Nanobody mutations against a bacterial Pleckstrin homology domain

An exposed leucine on a helix of the target meets both the framework and the CDR3 loop of the starting nanobody. The target is a Pleckstrin homology domain-containing protein from Bacillales, and the site spans this helix and a neighbouring strand. All structures and binding effects here are computed predictions, not experimental findings.

Target sequence: MSVQVVLEDTELILDISGWTSITTLKRKIKIPYNSVVEVQTGSFKFPLTSIKRTGITTLDYKAGIFLIDGKKHFLTYHEDNKVIILSLKENEFDKVVIESEDPEQLANNILLRCSSLK

Starting nanobody: EVQLLESGGGLVQPGGSLRLSCAASGFIDDSDEMSWVRQAPGKGPEWVSGIRGSGGTTYYADSVKGRFTISRDNSKNTLYLQMNSLRAEDTAVYYCARVRRIRNRYRKFYRGQGTLVTVSS

Residues are numbered sequentially along each chain, without an antibody scheme. At the start, binder Val37, Pro45 and Phe109 surround that leucine, target Leu112, while binder Arg52 and Arg101 form salt bridges with target Glu104. Each round mutates the template, meaning the best design so far, and is compared with it.

1. Q: Can I order Arg100Pro with Tyr106Phe without worrying about losing binding? A: Binding is predicted to hold steady, and the template stays. Binder position 100 has no lasting target contact either way. Also in CDR3, Tyr106 pairs its backbone with target Val39, rests against target Val39, Ala107 and Leu111, and hydrogen-bonds to target Glu104. Phenylalanine lacks the hydroxyl for that bond but keeps the backbone pairing and the leucine contact, which may suffice.

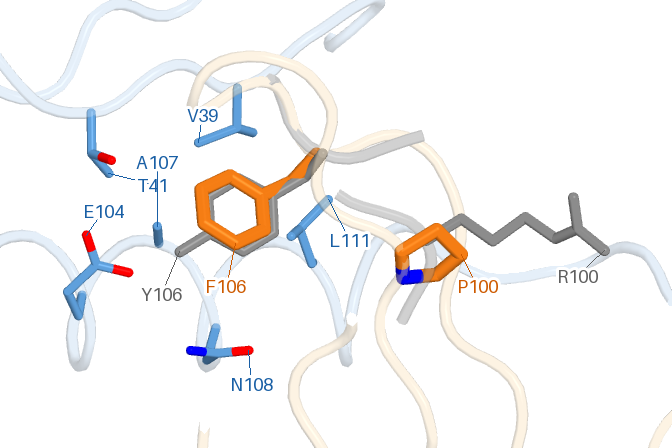
Binder Tyr106Phe and Arg100Pro with target Val39, Glu104 and Leu111; old side chains are gray, new ones orange and target residues blue. Only one of the repeated predictions is pictured each time, with dashes for its possible hydrogen bonds; only those that persist from model to model count as bonds in the text.

2. Q: Does the Arg52Tyr and Tyr106Met variant bind less or more avidly than the template? A: Less avidly, by prediction. The mutations remove the CDR2 charge that pairs with target Glu104 and the ring lying against target Leu111. The variant cannot be placed reliably, and neither mutation can be blamed alone.

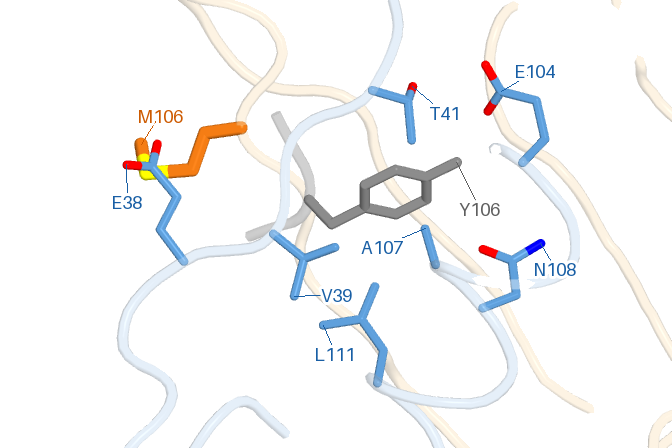
Binder Tyr106Met with target Val39, Ala107 and Leu111.

3. Q: In what direction, if any, would Tyr106Asp move binding? A: Downward, in the model. Its contacts are uncertain, but a short, negative side chain seems ill suited to a nonpolar patch beside target Glu104.

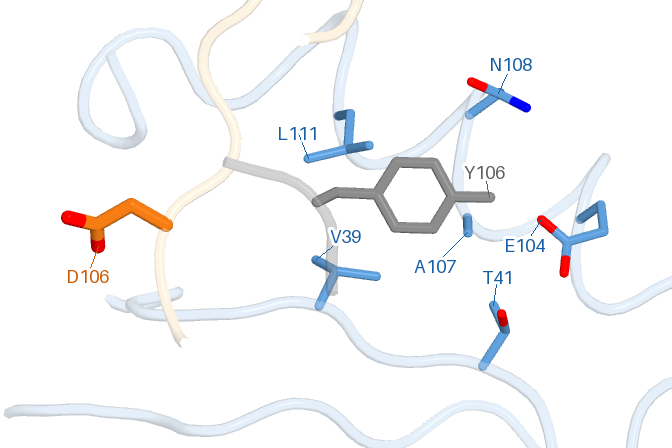
Binder Tyr106Asp, laid onto the earlier design's pose, with target Val39, Glu104 and Leu111.

4. Q: What happens to binding in the Tyr106His variant? A: It is predicted to go down, and no dependable arrangement emerges. Histidine is smaller and more polar than tyrosine or phenylalanine, so its ring may cover target Leu111 less well.

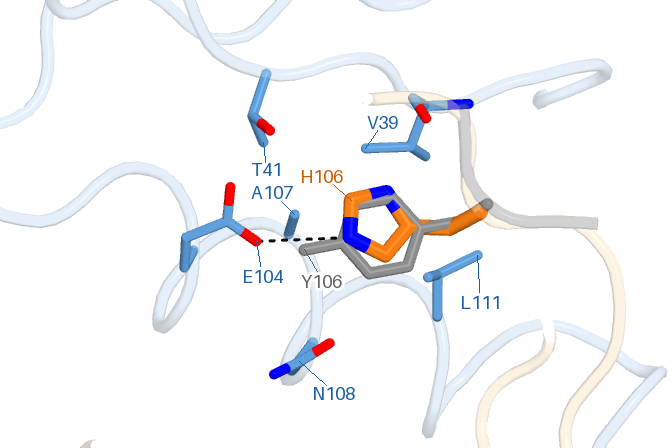
Binder Tyr106His with target Val39, Ala107 and Leu111.

5. Q: True or false: Tyr106Lys changes binding very little. A: False; predicted binding deteriorates. Lysine could in principle pair with target Glu104, but the model finds no convincing placement. A complementary charge apparently cannot replace the ring's broad surface.

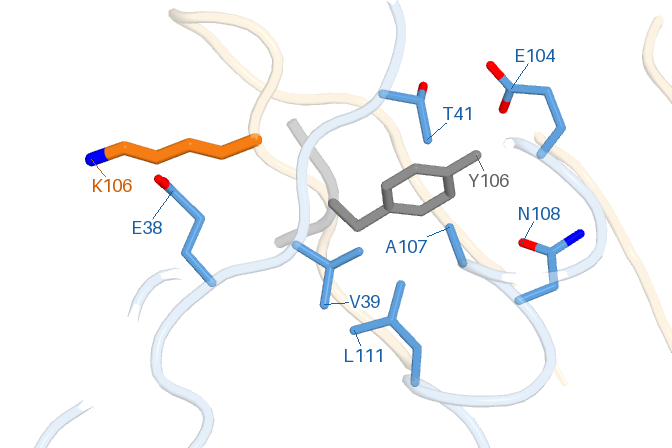
Binder Tyr106Lys with target Glu38, Glu104 and Leu111.

6. Q: Can I order Arg52Pro with Tyr106Arg and expect to keep binding? A: No, predicted binding drops. Proline cannot form the salt bridge to target Glu104, and arginine replaces the ring on the nonpolar patch with a charge. The complex is too uncertain to interpret, though the result fits the other charged replacements of binder Tyr106.

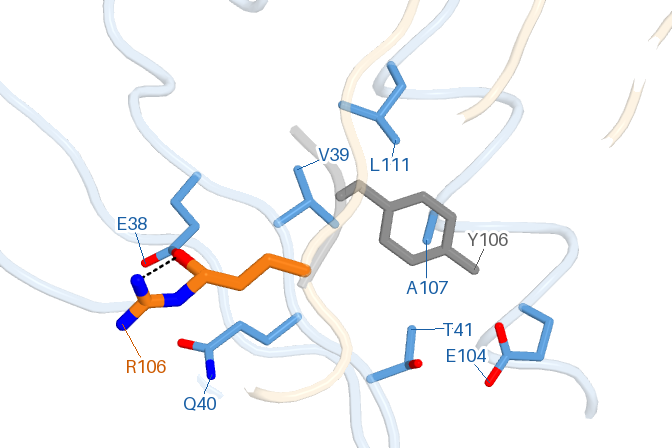
Binder Tyr106Arg with target Val39, Glu104 and Leu111.

7. Q: Does Phe109Met bind less or more avidly than the template? A: Far more avidly, by prediction, and it becomes the template. Both side chains at this CDR3 position lie against target Leu112, and binder Arg52 loses its salt bridge to target Glu104, so the contacts do not explain the gain. Flexible methionine may fit the helix more comfortably than a rigid ring.

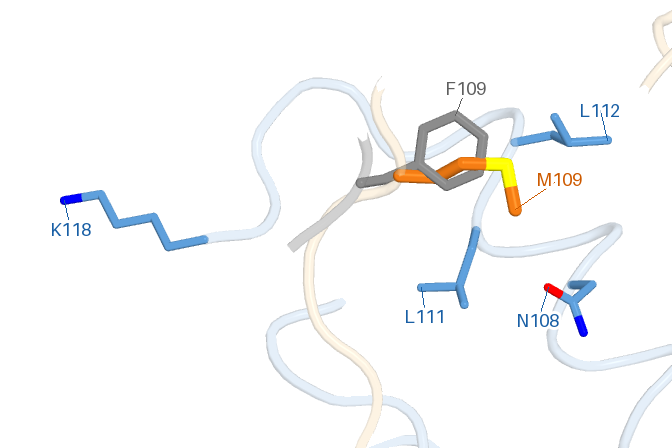
Binder Phe109Met with target Leu111 and Leu112.

8. Q: Which way, if any, would Glu33Gln move binding? A: Upward, in the model, and the mutation is carried forward. In CDR1, glutamate has no stable target partner, whereas glutamine hydrogen-bonds to target Asn108. Binder Tyr106 also engages that asparagine, and binder Lys65 gains a salt bridge to target Asp102. The amide may help by offering a hydrogen-bond donor while removing negative charge near an acidic surface.

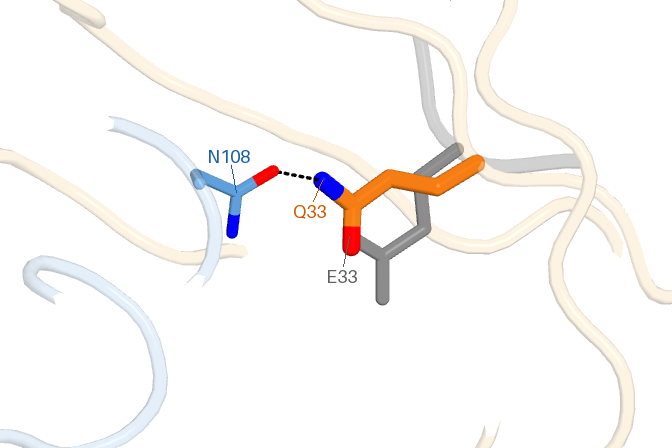
Binder Glu33Gln with target Asn108.

9. Q: What happens to binding with Met109Tyr? A: It is expected to fall. In this template, methionine touches target Leu111 and Leu112, while tyrosine reaches only the latter. Binder Tyr106 also loses hold of target Asn108, suggesting that the new ring disturbs nearby packing.

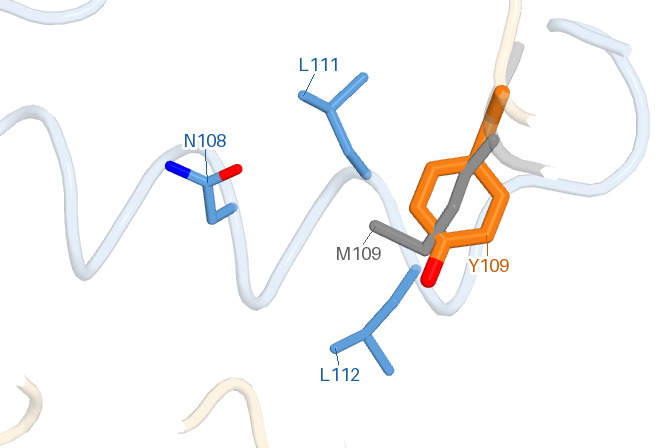
Binder Met109Tyr with target Asn108, Leu111 and Leu112.

10. Q: True or false: Val99Met with Met109His changes binding very little. A: False; modelled binding weakens. In CDR3, Met99 spreads over target Asn108, Leu111 and Leu112, where valine meets only Leu111. Binder His109 trades leucine packing for a hydrogen bond to the backbone of target Leu111 and contact with target Ser115 and Leu117. The nanobody shifts, and its Asn104 leaves target Thr41. Either mutation could be responsible.

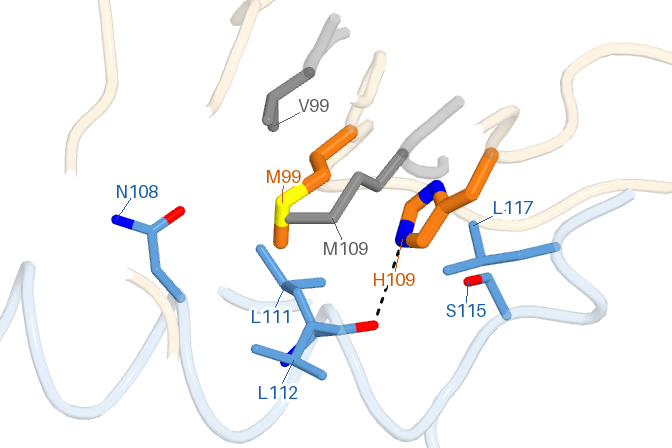
Binder Met109His and Val99Met with target Leu111, Leu112, Ser115 and Leu117.

11. Q: Can I order Tyr59Lys without risking binding? A: No, predicted binding drops sharply. This CDR2 tyrosine leans on target Glu104. Lysine instead forms a salt bridge with target Asp102, which binder Lys65 gives up, and binder Tyr106 loses its hydrogen bonds to target Glu104 and Asn108. The variant seems to sacrifice packing merely to exchange salt bridges.

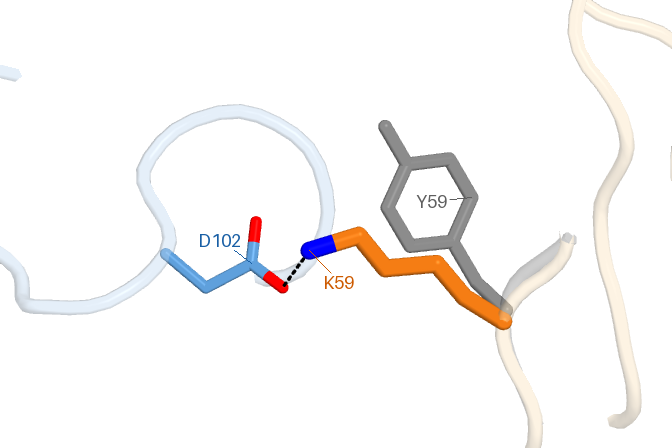
Binder Tyr59Lys with target Asp102, the old binder laid onto the new pose.

12. Q: Does Asn104Gly bind less or more avidly than the template? A: About equally, by prediction, so the template stays. Glycine keeps this CDR3 position's backbone pairing with target Thr41 but loses asparagine's other contacts there. New hydrogen bonds, from binder Arg101 to target Thr41 and binder Arg105 to target Gln40, may offset losses here and elsewhere.

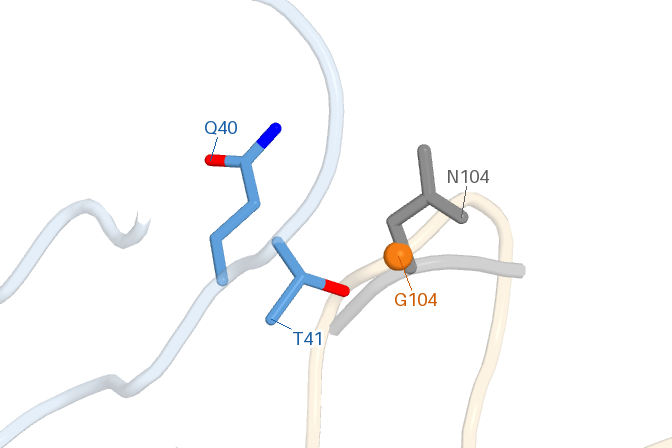
Binder Asn104Gly with target Gln40 and Thr41.

13. Q: In what direction, if any, would Gly53Trp with Val99Ala move binding? A: Upward, as computed, and both join the template. Position 53 in CDR2 makes no persistent target contact before or after, and alanine only grazes target Leu111, on which valine rests. Binder Trp47, Arg105 and Lys108 gain contacts with target Asn109, Gln40 and Ser115 respectively, while contact with target Thr41 thins. A smaller residue may let CDR3 settle differently, but neither mutation is tested alone.

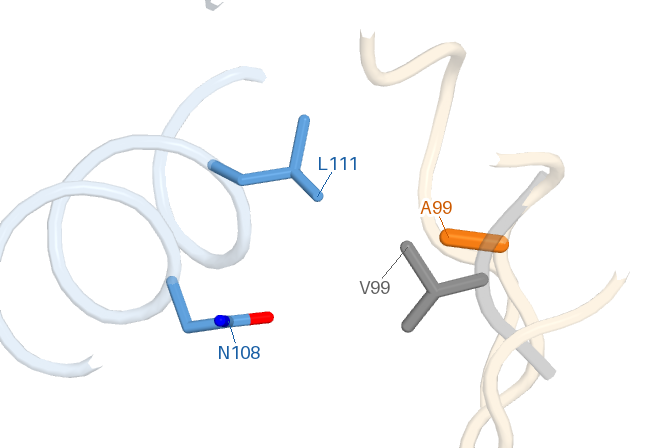
Binder Val99Ala with target Asn108 and Leu111.

14. Q: What happens to binding in the Tyr59Trp variant? A: It is predicted to fall steeply. Tryptophan still meets target Glu104, but binder Trp47, Lys65 and Tyr106 lose interactions with target Asn109, Asp102 and Asn108 respectively. The larger ring may unsettle the fit along the helix.

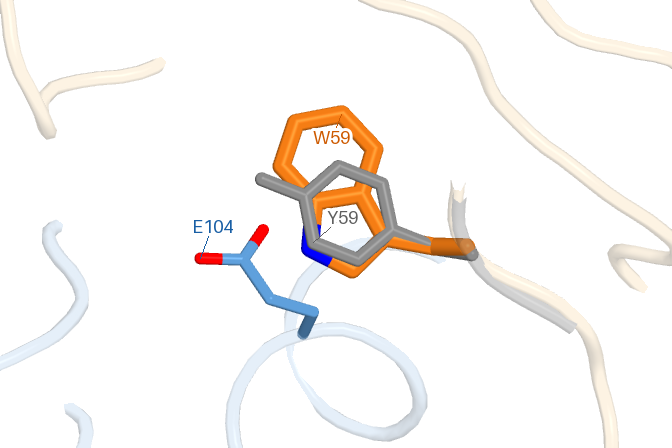
Binder Tyr59Trp with target Glu104.

15. Q: True or false: Asn104Val changes binding very little. A: False; computed binding deteriorates greatly. Backbone pairing with target Thr41 survives, but binder Lys65 loses target Asp102, and binder Lys108 loses target Ser115 and Leu117. Asparagine and glycine readily adopt backbone angles that branched valine resists, so loop strain is a plausible cause.

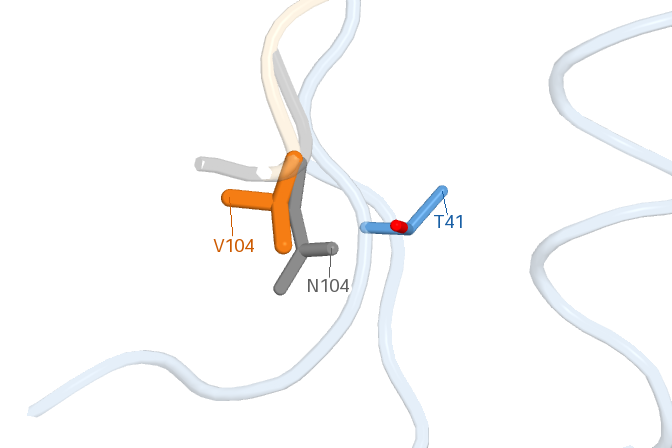
Binder Asn104Val with target Thr41.

16. Q: Can I order Ala99Thr with Arg101Ser without losing binding? A: No, binding is expected to drop. Threonine only brushes target Asn108 and Leu111, while serine forfeits the CDR3 salt bridge to target Glu104. Binder Lys65 also parts from target Asp102. Lost charge pairing may matter, though the mutations' effects cannot be separated.

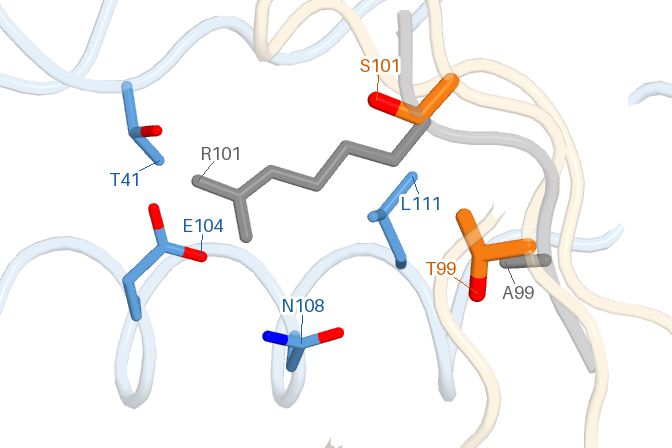
Binder Ala99Thr and Arg101Ser with target Glu104, Asn108 and Leu111.

17. Q: On the present template, does Met109Tyr bind less or more avidly? A: Less avidly, the model predicts. Tyrosine again keeps target Leu112 and misses Leu111, and this time binder Lys108 releases target Ser115 and Leu117. The repeat supports the idea that a flexible chain suits these leucines better than a ring.

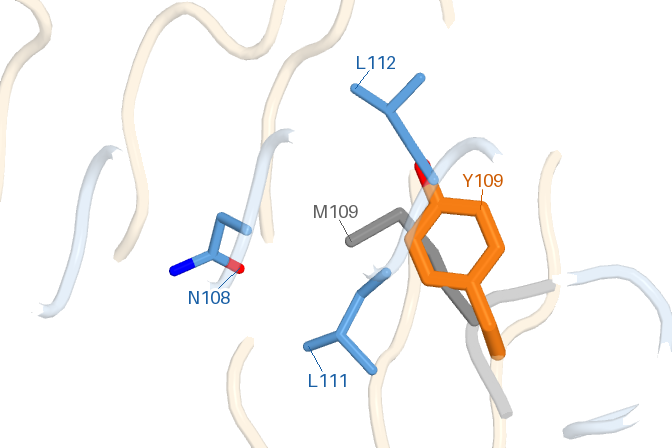
Binder Met109Tyr with target Leu111 and Leu112.

18. Q: Which way, if any, would Ala99Phe move binding? A: Far downward, by prediction. Phenylalanine presses on target Asn108, Leu111 and Leu112, covering much more than alanine, yet binder Trp47, Lys65 and Tyr106 all lose interactions. The ring may act as a wedge, making local contact at the expense of the wider fit.

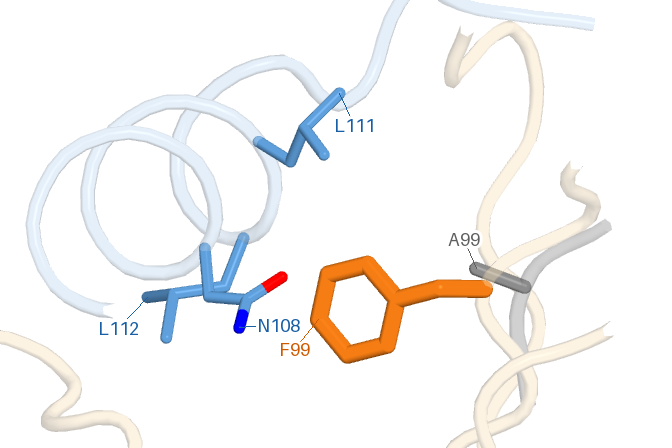
Binder Ala99Phe with target Asn108, Leu111 and Leu112.

19. Q: What happens to binding with Gln33Tyr and Arg107Tyr? A: Predicted binding falls heavily. In the template, binder Gln33 hydrogen-bonds to target Asn108, and Arg107 in CDR3 forms a salt bridge with target Glu38. Tyrosine supplies neither the amide nor the charge, but without a trustworthy structure or separate variants the cause stays open.

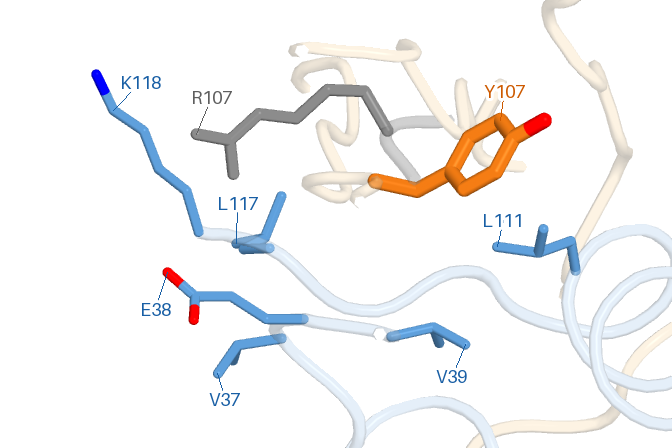
Binder Arg107Tyr with target Glu38, Val39 and Leu117.

The best design overall comes from round 13. It carries Glu33Gln, Gly53Trp, Val99Ala and Phe109Met, has a confidently modelled interface, and is predicted to bind far better than the start.

Final nanobody: EVQLLESGGGLVQPGGSLRLSCAASGFIDDSDQMSWVRQAPGKGPEWVSGIRWSGGTTYYADSVKGRFTISRDNSKNTLYLQMNSLRAEDTAVYYCARARRIRNRYRKMYRGQGTLVTVSS

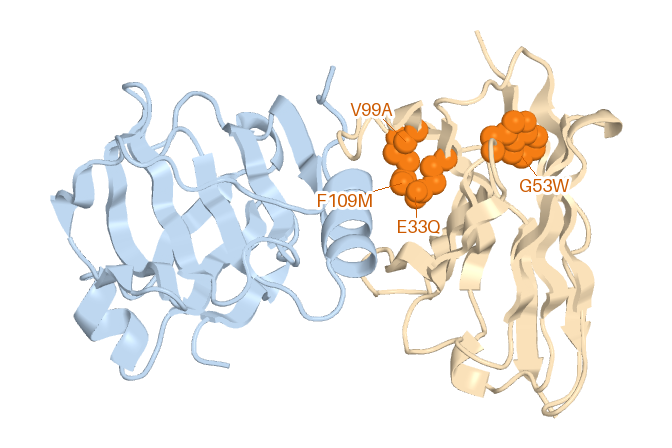
The whole final complex, with the target pale blue, the binder pale orange and side chains that differ from the start as orange spheres.

Against this target, the predictions favor fitted nonpolar cover for its Leu111 and Leu112: flexible methionine at binder 109 and tyrosine at 106, where phenylalanine also appears tolerated. Framework Val37, Pro45 and Trp47 line the same helix. Around this core they favor glutamine at binder 33 for target Asn108, tyrosine at binder 59 against target Glu104, and positive side chains at binder 65, 101, 105 and 107 facing target Asp102, Glu104 and Glu38. Binder 104 takes asparagine or glycine to pair with the target's strand, and binder 99 does best as alanine, tested only alongside Trp53. In the binder, the predictions argue against charged residues or histidine at 106, rings at 109, bulk at 99, valine at 104, and lysine or tryptophan at 59.